# An antibody Fv on the acidic helical face of a CATRA-Associated Small Protein

The surface covered by the binder was mostly helical and strongly acidic. Two stretches of helix supplied most of it, with aspartates and glutamates surrounding a small greasy patch, and nearby loops added more acid at the edges. The target was a CATRA-Associated Small Protein domain-containing protein from Pseudonocardiaceae, and the binder was an antibody Fv, a paired VH and VL. Every structure here was computed, and every statement about binding is a prediction drawn from the modelled interface, not a measurement.

Target sequence: MWLDDVFRQDAHQVLAALLGARRSAVEWSTVADAVGDLESALRAGDAARFDSMVARLERMTEPRVDDIDPKEDAPPPPPLRDRMVHLQRQMDVDNLDDRKDLQGKEK

Starting binder: VH: EVQLVQSGAEVKKPGESLKISCKGSGYTFTNSWIGWVRQMPGKGLEWMGVIYPGTGNTRYSPSFQGQVTISADKSISTAYLQWSSLKASDTAMYYCARIPSSLELRLSGKKAAVWGKGTTVTVSS VL: QSVLTQPPSASGTPGQRVTISCSGSSSISLTVRLYWYQQLPGTAPKLFIYRAEYRPSGVPDRFSGSKSGTSASLAISGLRSEDEADYYCAARDISLSGLVFGTGTKVTVL

Predicted starting complex, target first:
């Protein structure tokens, strides 16, 4: 991936925050649009647009505004959740799933 | 409170090896990039490279590739900068810095963007 | 080869506004992760601006960042003697896995 490894951490953390959030269906629709734009930027290799979409998603982790009914809030719909999990894995810095090599043996 | 504590000043001769350290506390060490920055006397700042201690993934700027080794020991929350053979031109101040995400900066402010106090390295005959 | 160019110095009297420019080559994206750092004499740098224009809490609101096309600026309003320092921009170099610092600007308060 040509994307800067340091900036991949930002995307990873924003996606983690959204995966743990509860929002209205309208808010999830807005999140889904931004995730789609992020996916498109990644495919195009467009780092500036990718980072702009990360910033947009970052703002969607802000506290709720008035007039939102908390009883209607839900986790991400499964199709959106699966897309965010997939993106988050692509943002992993070189195989975070391999914990055996993390014991300070990097030499 | 996020802190980075760097090892003390070093006075060395050309050709000697050196390993300086940067110990992080007050955050999850394995989940943040640590960068190293050189500042030669009276000069500006230069990124040397970064490490993600959780995986050991390391990236060097072109000017420093092959000149130094960046490593980490996550069991003691410590990052390292290392030379196998020092030169007089390595005389400088060396900083480590925790590189926060933009989300961390929005939520925690400037407290997320912590630098060590620096390690002075002097290389002379 | 990649260079973020800043004026070497800037000055003002207390209360004035000082502006510092930062410009880069085509391999450096000023639209992706632009930062501003303050370095007081004898101390480590401190982050003042991120994403070109956002100020983290704890930084005085008289500091502001902006970007336009191929350049970025840091502005210090209401200049104070404690603002006398070196200031560095930093941005992503597309050819690197990391950042590059600007050449630095010494701000003097007259």
């Amino acid at each position: 991936m040509w994307l800067d490894d340091v900036f991949r951490q930002d995307a990873h953390q924003v996606l983690a925050a959204l995966l743990g959030a509860r929002r209205s269906a309208v808010e999830w629709s807005t999140v889904a649009d931004a995730v789609g734009d992020l996916e498109s930027a990644l495919r195009a290799g467009d780092a500036a647009r990718f980072d702009s979409m990360v910033a947009r998603l970052e703002r969607m982790t802000e506290p709720r505004v008035d007039d939102i009914d908390p009883k209607e809030d839900a986790p991400p719909p499964p199709p959106l959740r699966d897309r965010m999990v997939h993106l988050q894995r692509q943002m992993d810095v070189d195989n975070l799933d391999d914990r055996k090599d993390l014991q300070g043996k990097e030499k | 409170e996020v802190q980075l504590v760097q090892s003390g000043a070093e006075v060395k001769k050309p050709g000697e090896s050196l390993k300086i350290s940067c110990k992080g506390s007050g955050y999850t060490f394995t989940n943040s990039w640590i960068g190293w920055v050189r500042q030669m006397p009276g000069k500006g700042l230069e990124w040397m490279g970064v490490i993600y201690p959780g995986t050991g993934n390391t990236r060097y700027s072109p000017s420093f590739q092959g000149q130094v080794t960046i490593s980490a020991d996550k069991s003691i929350s410590t990052a390292y900068l290392q030379w196998s053979s020092l030169k007089a031109s390595d005389t400088a101040m060396y900083y480590c810095a925790r590189i926060p995400s933009s989300l961390e900066l929005r939520l925690s402010g400037k407290k997320a963007a912590v630098w060590g106090k620096g390690t002075t390295v002097t290389v002379s005959s | 080869q990649s260079v973020l160019t800043q004026p070497p110095s800037a000055s003002g009297t207390p209360g004035q506004r000082v502006t510092i420019s930062c410009s880069g080559s085509s391999s450096i994206s000023l639209t992706v992760r632009l930062y501003w750092y303050q370095q007081l004499p004898g101390t480590a740098p401190k982050l003042f601006i991120y994403r070109a224009e956002y100020r983290p809490s704890g930084v005085p609101d008289r500091f502001s960042g902006s970007k336009s096309g191929t350049s970025a600026s840091l502005a210090i309003s209401g200049l104070r003697s404690e603002d006398e320092a070196d200031y560095y921009c930093a941005a992503r170099d597309i050819s690197l896995s990391g950042l590059v610092f600007g050449t630095g600007t010494k701000v003097t308060v007259l």

Numbering runs sequentially along each chain. Binder residues carry the prefix H: or L:, and residues without a prefix belong to the target.

The first helical stretch presented D5, V6, F7, Q9, D10 and Q13, and the second presented A47, A48, D51, A55, E58 and R59. D4, E62, V93 and D94 lay in loops. In the starting model, the heavy chain sat over D5, V6 and Q9 and reached E58 through CDR-H3. The light chain covered F7 and D51, with several arginines among the acids.

## The heavy chain along the first helix

The first variant combined H:W33->Y/H:S101->N/L:R92->E. It was a poorer predicted binder than the starting design, which remained the running best. H:W33, in CDR-H1, had packed against D5 and V6; H:S101, in CDR-H3, had touched D10 and hydrogen-bonded to Q13; L:R92, in CDR-L3, had lain against D4 and F7. None of the three replacements could be placed with confidence. The glutamate probably suited its site badly, since it brought negative charge close to D4, but the three effects cannot be separated.

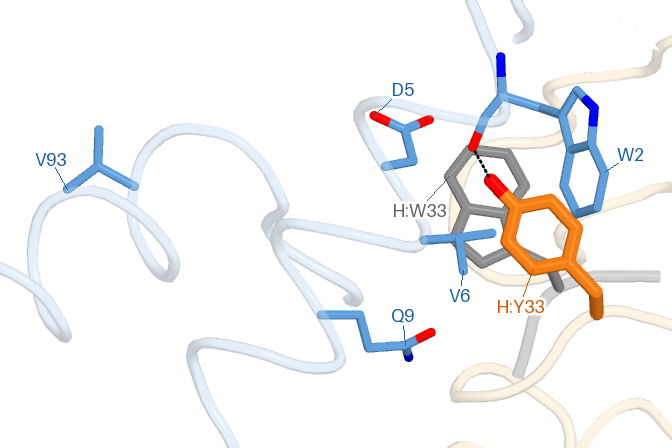
The H:W33->Y substitution near W2, D5, V6, Q9 and V93, with the old side chain in gray, the new one in orange and the target's residues in blue. Only one of the repeated predictions is pictured each time, with dashes for its possible hydrogen bonds; the text goes by what most predictions agree on, which may be fewer bonds.

Next came H:S32->P/H:R106->L, a CDR-H1 and a CDR-H3 substitution. Predicted affinity was essentially unchanged, and the starting design was kept. H:S32 had made only marginal contact with Q9, as did the proline. H:R106 had hydrogen-bonded to the backbone of E58 and to T61, whereas the leucine merely packed against E58 and E62. The binder also shifted: H:W33 gained a hydrogen bond to Q9 but left V6, and the bonds from the H:N31 backbone to Q9 and from H:N57 to D5 disappeared. These contacts do not readily explain so even a result.

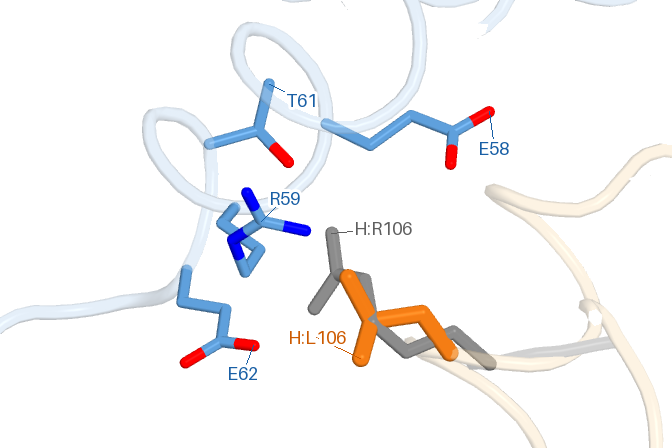
The H:R106->L substitution near E58, R59, T61 and E62.

Two CDR-H3 positions then changed together, in H:S101->D/H:L103->S. This pair was predicted to bind more weakly, so the starting design stood. H:L103 had packed on Q13, V14 and E58, and its backbone had hydrogen-bonded to E58. Neither new side chain had a reliable modelled position. Serine offers much less greasy surface than leucine, and an aspartate near D10 would face like charge; either could have contributed, and the pair does not show which mattered more.

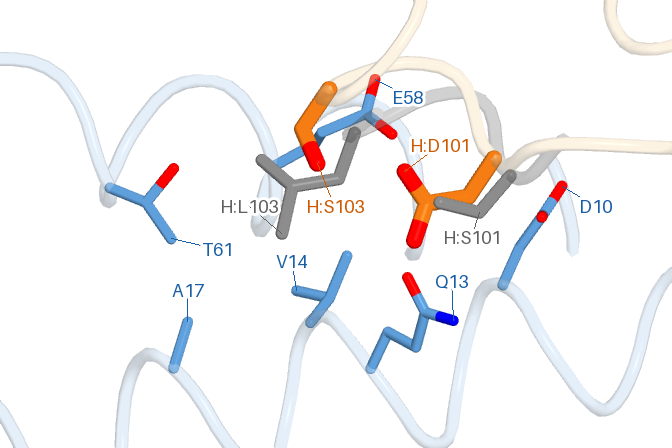
The H:S101->D and H:L103->S substitutions laid onto the earlier design's pose, near D10, Q13, V14, A17, E58 and T61.

The same leucine was replaced again in H:N57->D/H:L103->F, this time alongside a CDR-H2 substitution. The modelled interface deteriorated, and the variant was not carried forward. H:N57 had hydrogen-bonded to D5, and neither that contact nor those of H:L103 could be confidently assigned in the new model. Exchanging a neutral asparagine for an acid beside D5 probably introduced repulsion. The larger phenylalanine may also have fitted poorly, but its share is unknown.

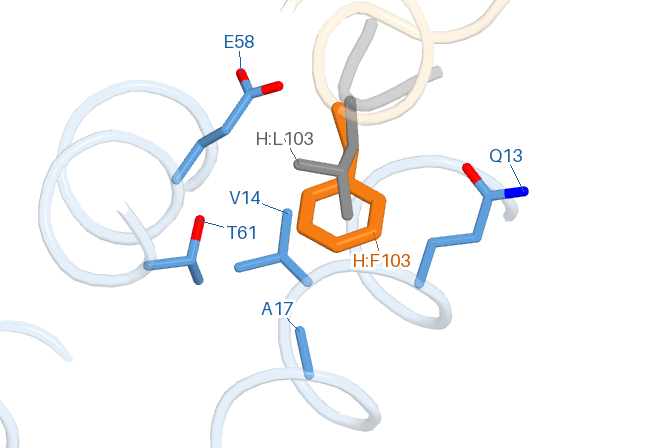
The H:L103->F substitution near Q13, V14, A17, E58 and T61.

## CDR-L1 between F7 and D51

L:V32->F was tested alone. It was predicted to diminish binding, leaving the starting design as the running best. The valine had packed against F7, A48 and D51, while the phenylalanine had no dependable placement. Because nothing else changed, the loss can be assigned to this substitution. The likeliest reason is size: an aromatic ring needs more room than valine's short branched side chain.

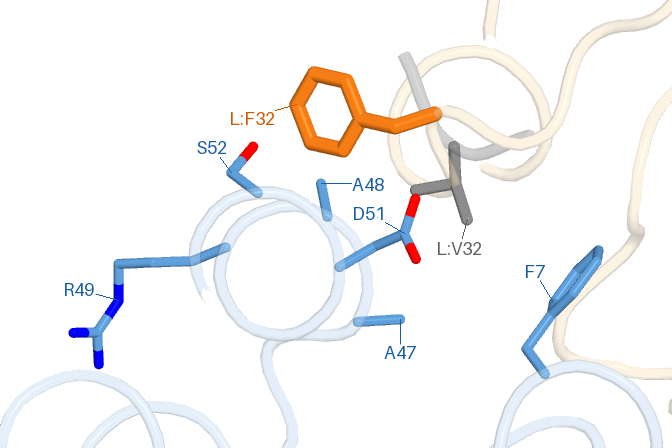
The L:V32->F substitution laid onto the earlier design's pose, near F7, A47, A48, R49, D51 and S52.

At the neighbouring position, the substitution was L:R33->F. The modelled interface came out about as good as before, and the arginine was retained. It had packed on F7, D10 and D51 and formed salt bridges with both aspartates. The phenylalanine gave up those charged contacts but still packed on F7 and D51, while H:R106 newly packed against E62. Aromatic contact with F7 may have offset the lost charge pairing.

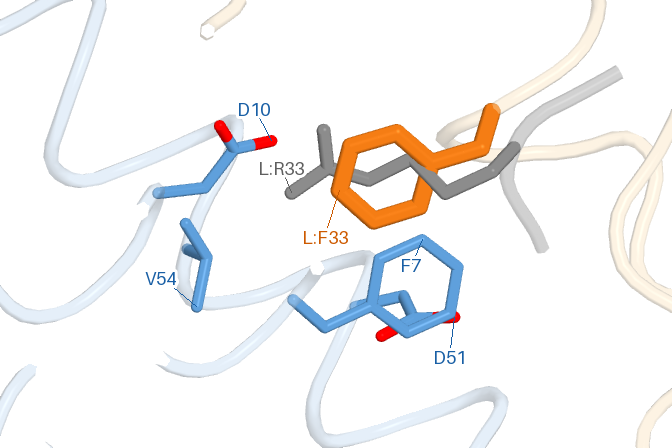
The L:R33->F substitution near F7, D10, D51 and V54.

## Heavy position 33 over D5, V6 and Q9

The CDR-H1 tryptophan was revisited with H:W33->F alone. The variant was predicted to bind more tightly and became the running best. Phenylalanine kept the packing on D5 and V6 and added contact with Q9. Elsewhere, H:R106 packed on E62, while H:S101 no longer packed on D10. A plausible reading is that the smaller ring suited this surface better than the bulkier indole while remaining aromatic.

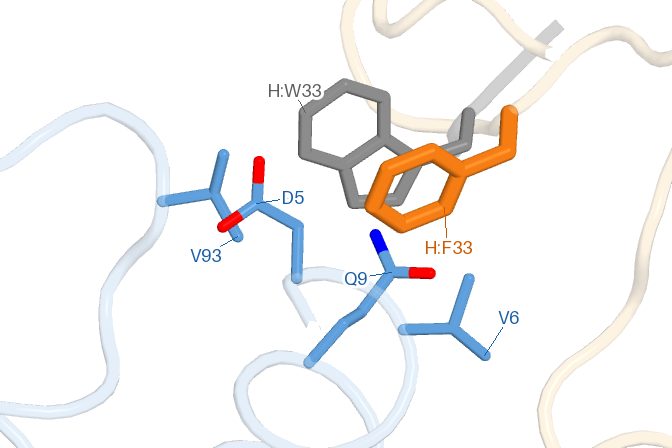
The H:W33->F substitution near D5, V6, Q9 and V93.

## CDR-L3 beside D4 and F7

H:L107->R/L:R92->I paired a CDR-H3 substitution with one in CDR-L3. Predicted affinity increased, and both changes were carried forward. H:L107 had made no lasting contact with the target, and the new arginine only grazed A17. L:R92 had formed a salt bridge with D4 and packed on V6 and F7; the isoleucine kept only the F7 contact. Around them, L:V32 packed on D51 and L:R51 gained a salt bridge with D10, but L:R33 stopped packing on D51. The direct contacts do not account for the gain, and neither substitution can claim it alone.

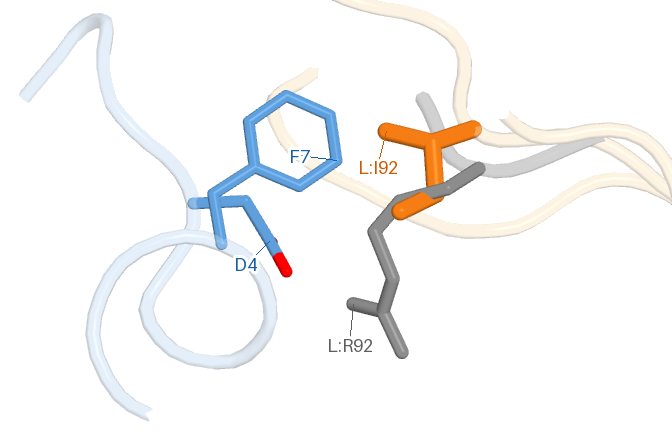
The L:R92->I substitution near D4 and F7, with the old binder laid onto the new pose.

Position 92 changed once more, as L:I92->Y. This was a better predicted binder and replaced the running best. The tyrosine packed on D4, V6 and F7 and hydrogen-bonded to D4, where the isoleucine had touched F7 alone. L:R51 also came to pack on E58. Since this was a single substitution, the gain belongs to it. Tyrosine probably suited the site because it combines an aromatic ring for F7 with a polar hydroxyl near the acid.

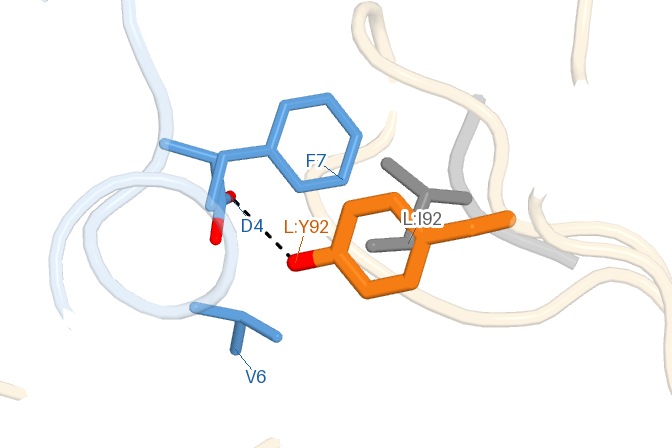
The L:I92->Y substitution near D4, V6 and F7.

## Both chains at the acidic rim

The next variant joined three loops: H:N31->K/H:S102->F/L:S97->H. It was predicted to boost binding, and all three changes entered the running best. In CDR-H1, H:K31 preserved the backbone hydrogen bond to Q9 and added a salt bridge with D94. In CDR-H3, H:F102 kept its backbone hydrogen bond to D10 but lost the one made by the serine side chain. In CDR-L3, L:H97 packed on and hydrogen-bonded to D4, which the serine had scarcely reached.

Other contacts shifted as well. H:R106 exchanged a salt bridge with E62 for one with E58 and bonded to T61, while L:R51 reached the backbone of A55. New polar and charged contacts with D4 and D94 offer a reasonable explanation, but the three contributions remain unresolved.

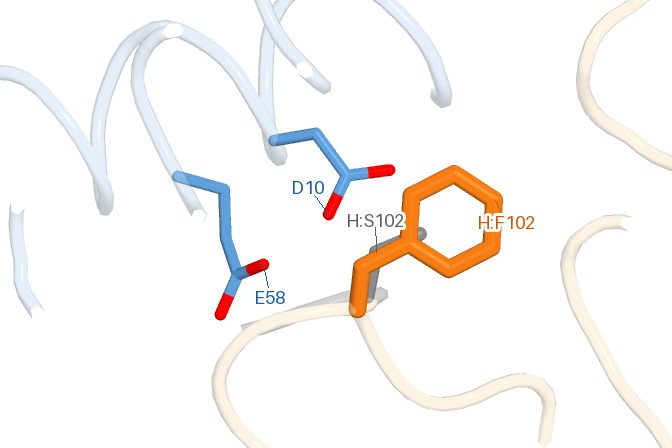
The H:S102->F substitution near D10 and E58.

Farther into CDR-L3, L:I94->L rearranged a greasy side chain without changing its character. It was predicted to bind about equally well, and the isoleucine stayed. The leucine held its packing on F7 and A47 but lost A48. H:L103 gained contact with V14, and H:R106 regained a salt bridge with E62. Similar size and greasiness probably made the two residues nearly interchangeable.

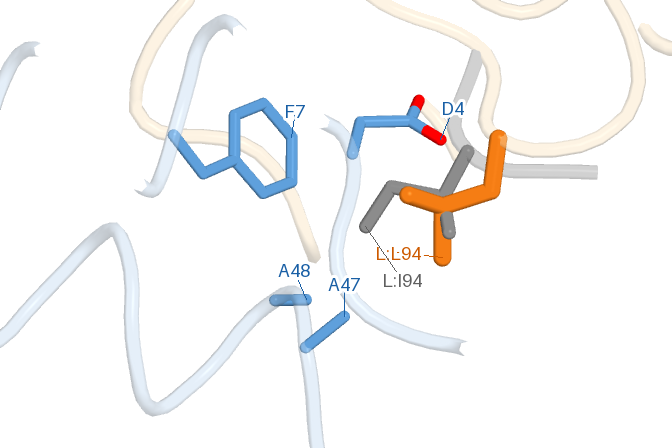
The L:I94->L substitution near D4, F7, A47 and A48.

## CDR-H1 and CDR-H2 together

H:F33->L/H:Y52->R altered two neighbouring loops. The prediction showed no clear change, so the running best was retained. H:L33 still packed on D5, V6 and Q9, and its backbone hydrogen-bonded to Q9. H:Y52 had packed on V93 and D94 and hydrogen-bonded to D94; the arginine turned to D5 instead, with a salt bridge. Meanwhile, H:K31 lost its bonds to Q9 and D94. The new charge pair with D5 may simply have balanced those losses.

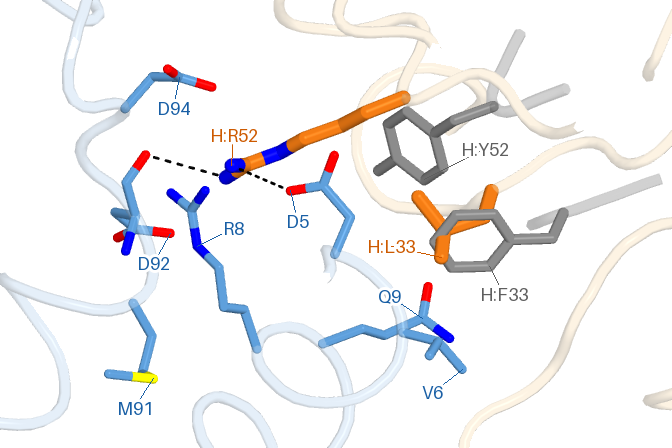
The H:F33->L and H:Y52->R substitutions near D5, V6, R8, Q9, M91, D92 and D94.

Position 33 was then tested alone with H:F33->K. Predicted affinity decreased, and the phenylalanine was kept. The lysine formed a salt bridge with D4 and still packed on D5 and V6, but contact with Q9 was lost. H:F102 began to pack on A55, while H:Y52 ceased packing on D94. The new charge pair apparently did not repay the loss of an aromatic side chain here.

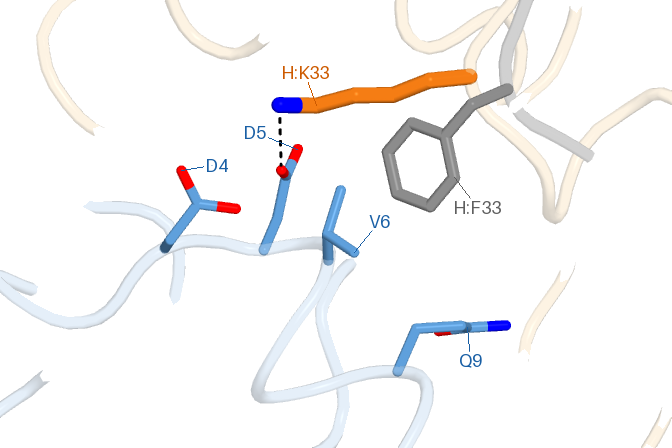
The H:F33->K substitution near D4, D5, V6 and Q9.

## Arginines in CDR-L2 and CDR-H2

L:R51->E reversed a charge in CDR-L2. The variant was predicted to bind with much the same strength, and the running best did not change. L:R51 had formed a salt bridge with E58, packed on A55 and bonded to its backbone, despite lying near the like-charged R59. The glutamate reversed that arrangement, pairing with R59 while sitting near E58. H:F102 and H:L103 gained packing on the second and first helical stretches respectively, but L:I94 lost A47 and A48. With both charges close by, either sign could probably find a partner.

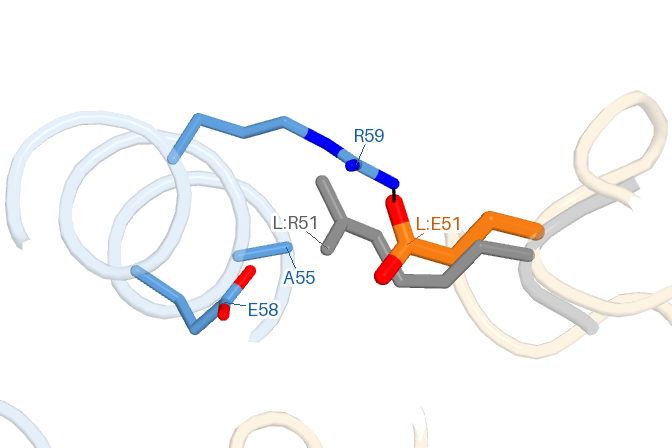
The L:R51->E substitution near A55, E58 and R59.

In CDR-H2, H:R59->A removed a charged side chain altogether. Predicted affinity held roughly level, and the arginine remained in the running best. H:R59 had made a salt bridge with D4, whereas the alanine had no steady contact with the target. That salt bridge therefore seems to have added little in this model, perhaps because L:Y92 and L:H97 also engaged D4.

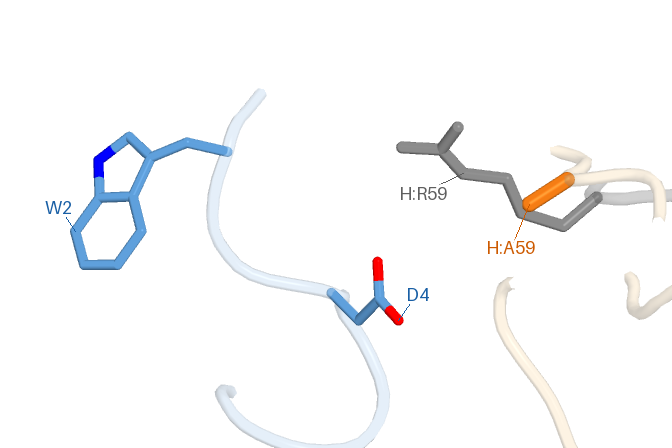
The H:R59->A substitution near W2 and D4.

The overall best design was the variant that introduced H:K31, H:F102 and L:H97, built on the earlier H:F33, H:R107 and L:Y92. It was predicted to be a far better binder than the starting design.

Final binder: VH: EVQLVQSGAEVKKPGESLKISCKGSGYTFTKSFIGWVRQMPGKGLEWMGVIYPGTGNTRYSPSFQGQVTISADKSISTAYLQWSSLKASDTAMYYCARIPSFLELRRSGKKAAVWGKGTTVTVSS VL: QSVLTQPPSASGTPGQRVTISCSGSSSISLTVRLYWYQQLPGTAPKLFIYRAEYRPSGVPDRFSGSKSGTSASLAISGLRSEDEADYYCAAYDISLHGLVFGTGTKVTVL

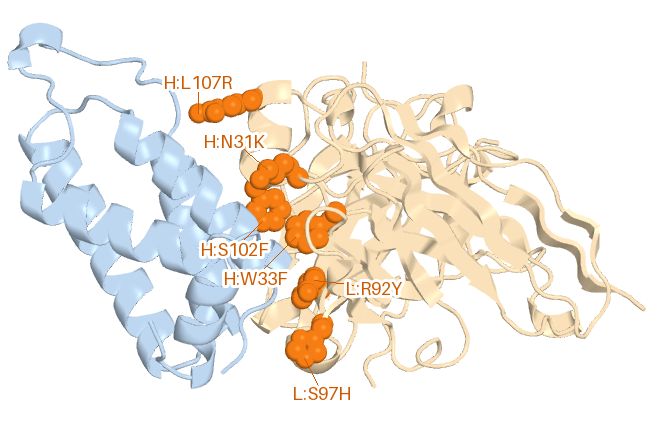
The whole final complex, with the target in pale blue, the binder in pale orange and the side chains that differ from the start shown as orange spheres.

## What this target wants from a binder

The clearest lessons come from positions tested alone. At H:33, over D5, V6 and Q9, the predictions favor phenylalanine over both tryptophan and lysine. Leucine held level only alongside H:Y52->R, and tyrosine appeared only in a weaker triple variant. At L:92, they favor tyrosine over isoleucine, consistent with a need for both aromatic packing on F7 and a polar contact with D4. L:32 favors the compact valine over phenylalanine.

At the acidic rim, H:K31 and L:H97 are sensible choices facing D94 and D4, though they were tested only together and with H:F102. H:R107 likewise arrived with another change, so its value is unproven. H:L103 is best left as leucine for now: serine and phenylalanine both appeared in weaker variants, but never alone.

Other positions look more tolerant. L:33 accepted arginine or phenylalanine, L:94 isoleucine or leucine, L:51 either charge, and H:59 even alanine. H:R106->L also held level, though together with H:S32->P.

The main thing to avoid is added negative charge facing D4, D5 or D10. All three variants that did this were predicted to be weaker, although each carried other substitutions. L:E51 marks the limit of that caution, because R59 was there to pair with it. Positive charge is not a cure-all either: H:K33 gained a salt bridge and still fared worse. The predictions favor aromatic side chains that fit the V6 and F7 patch, with polar or basic groups placed around it to meet the acids.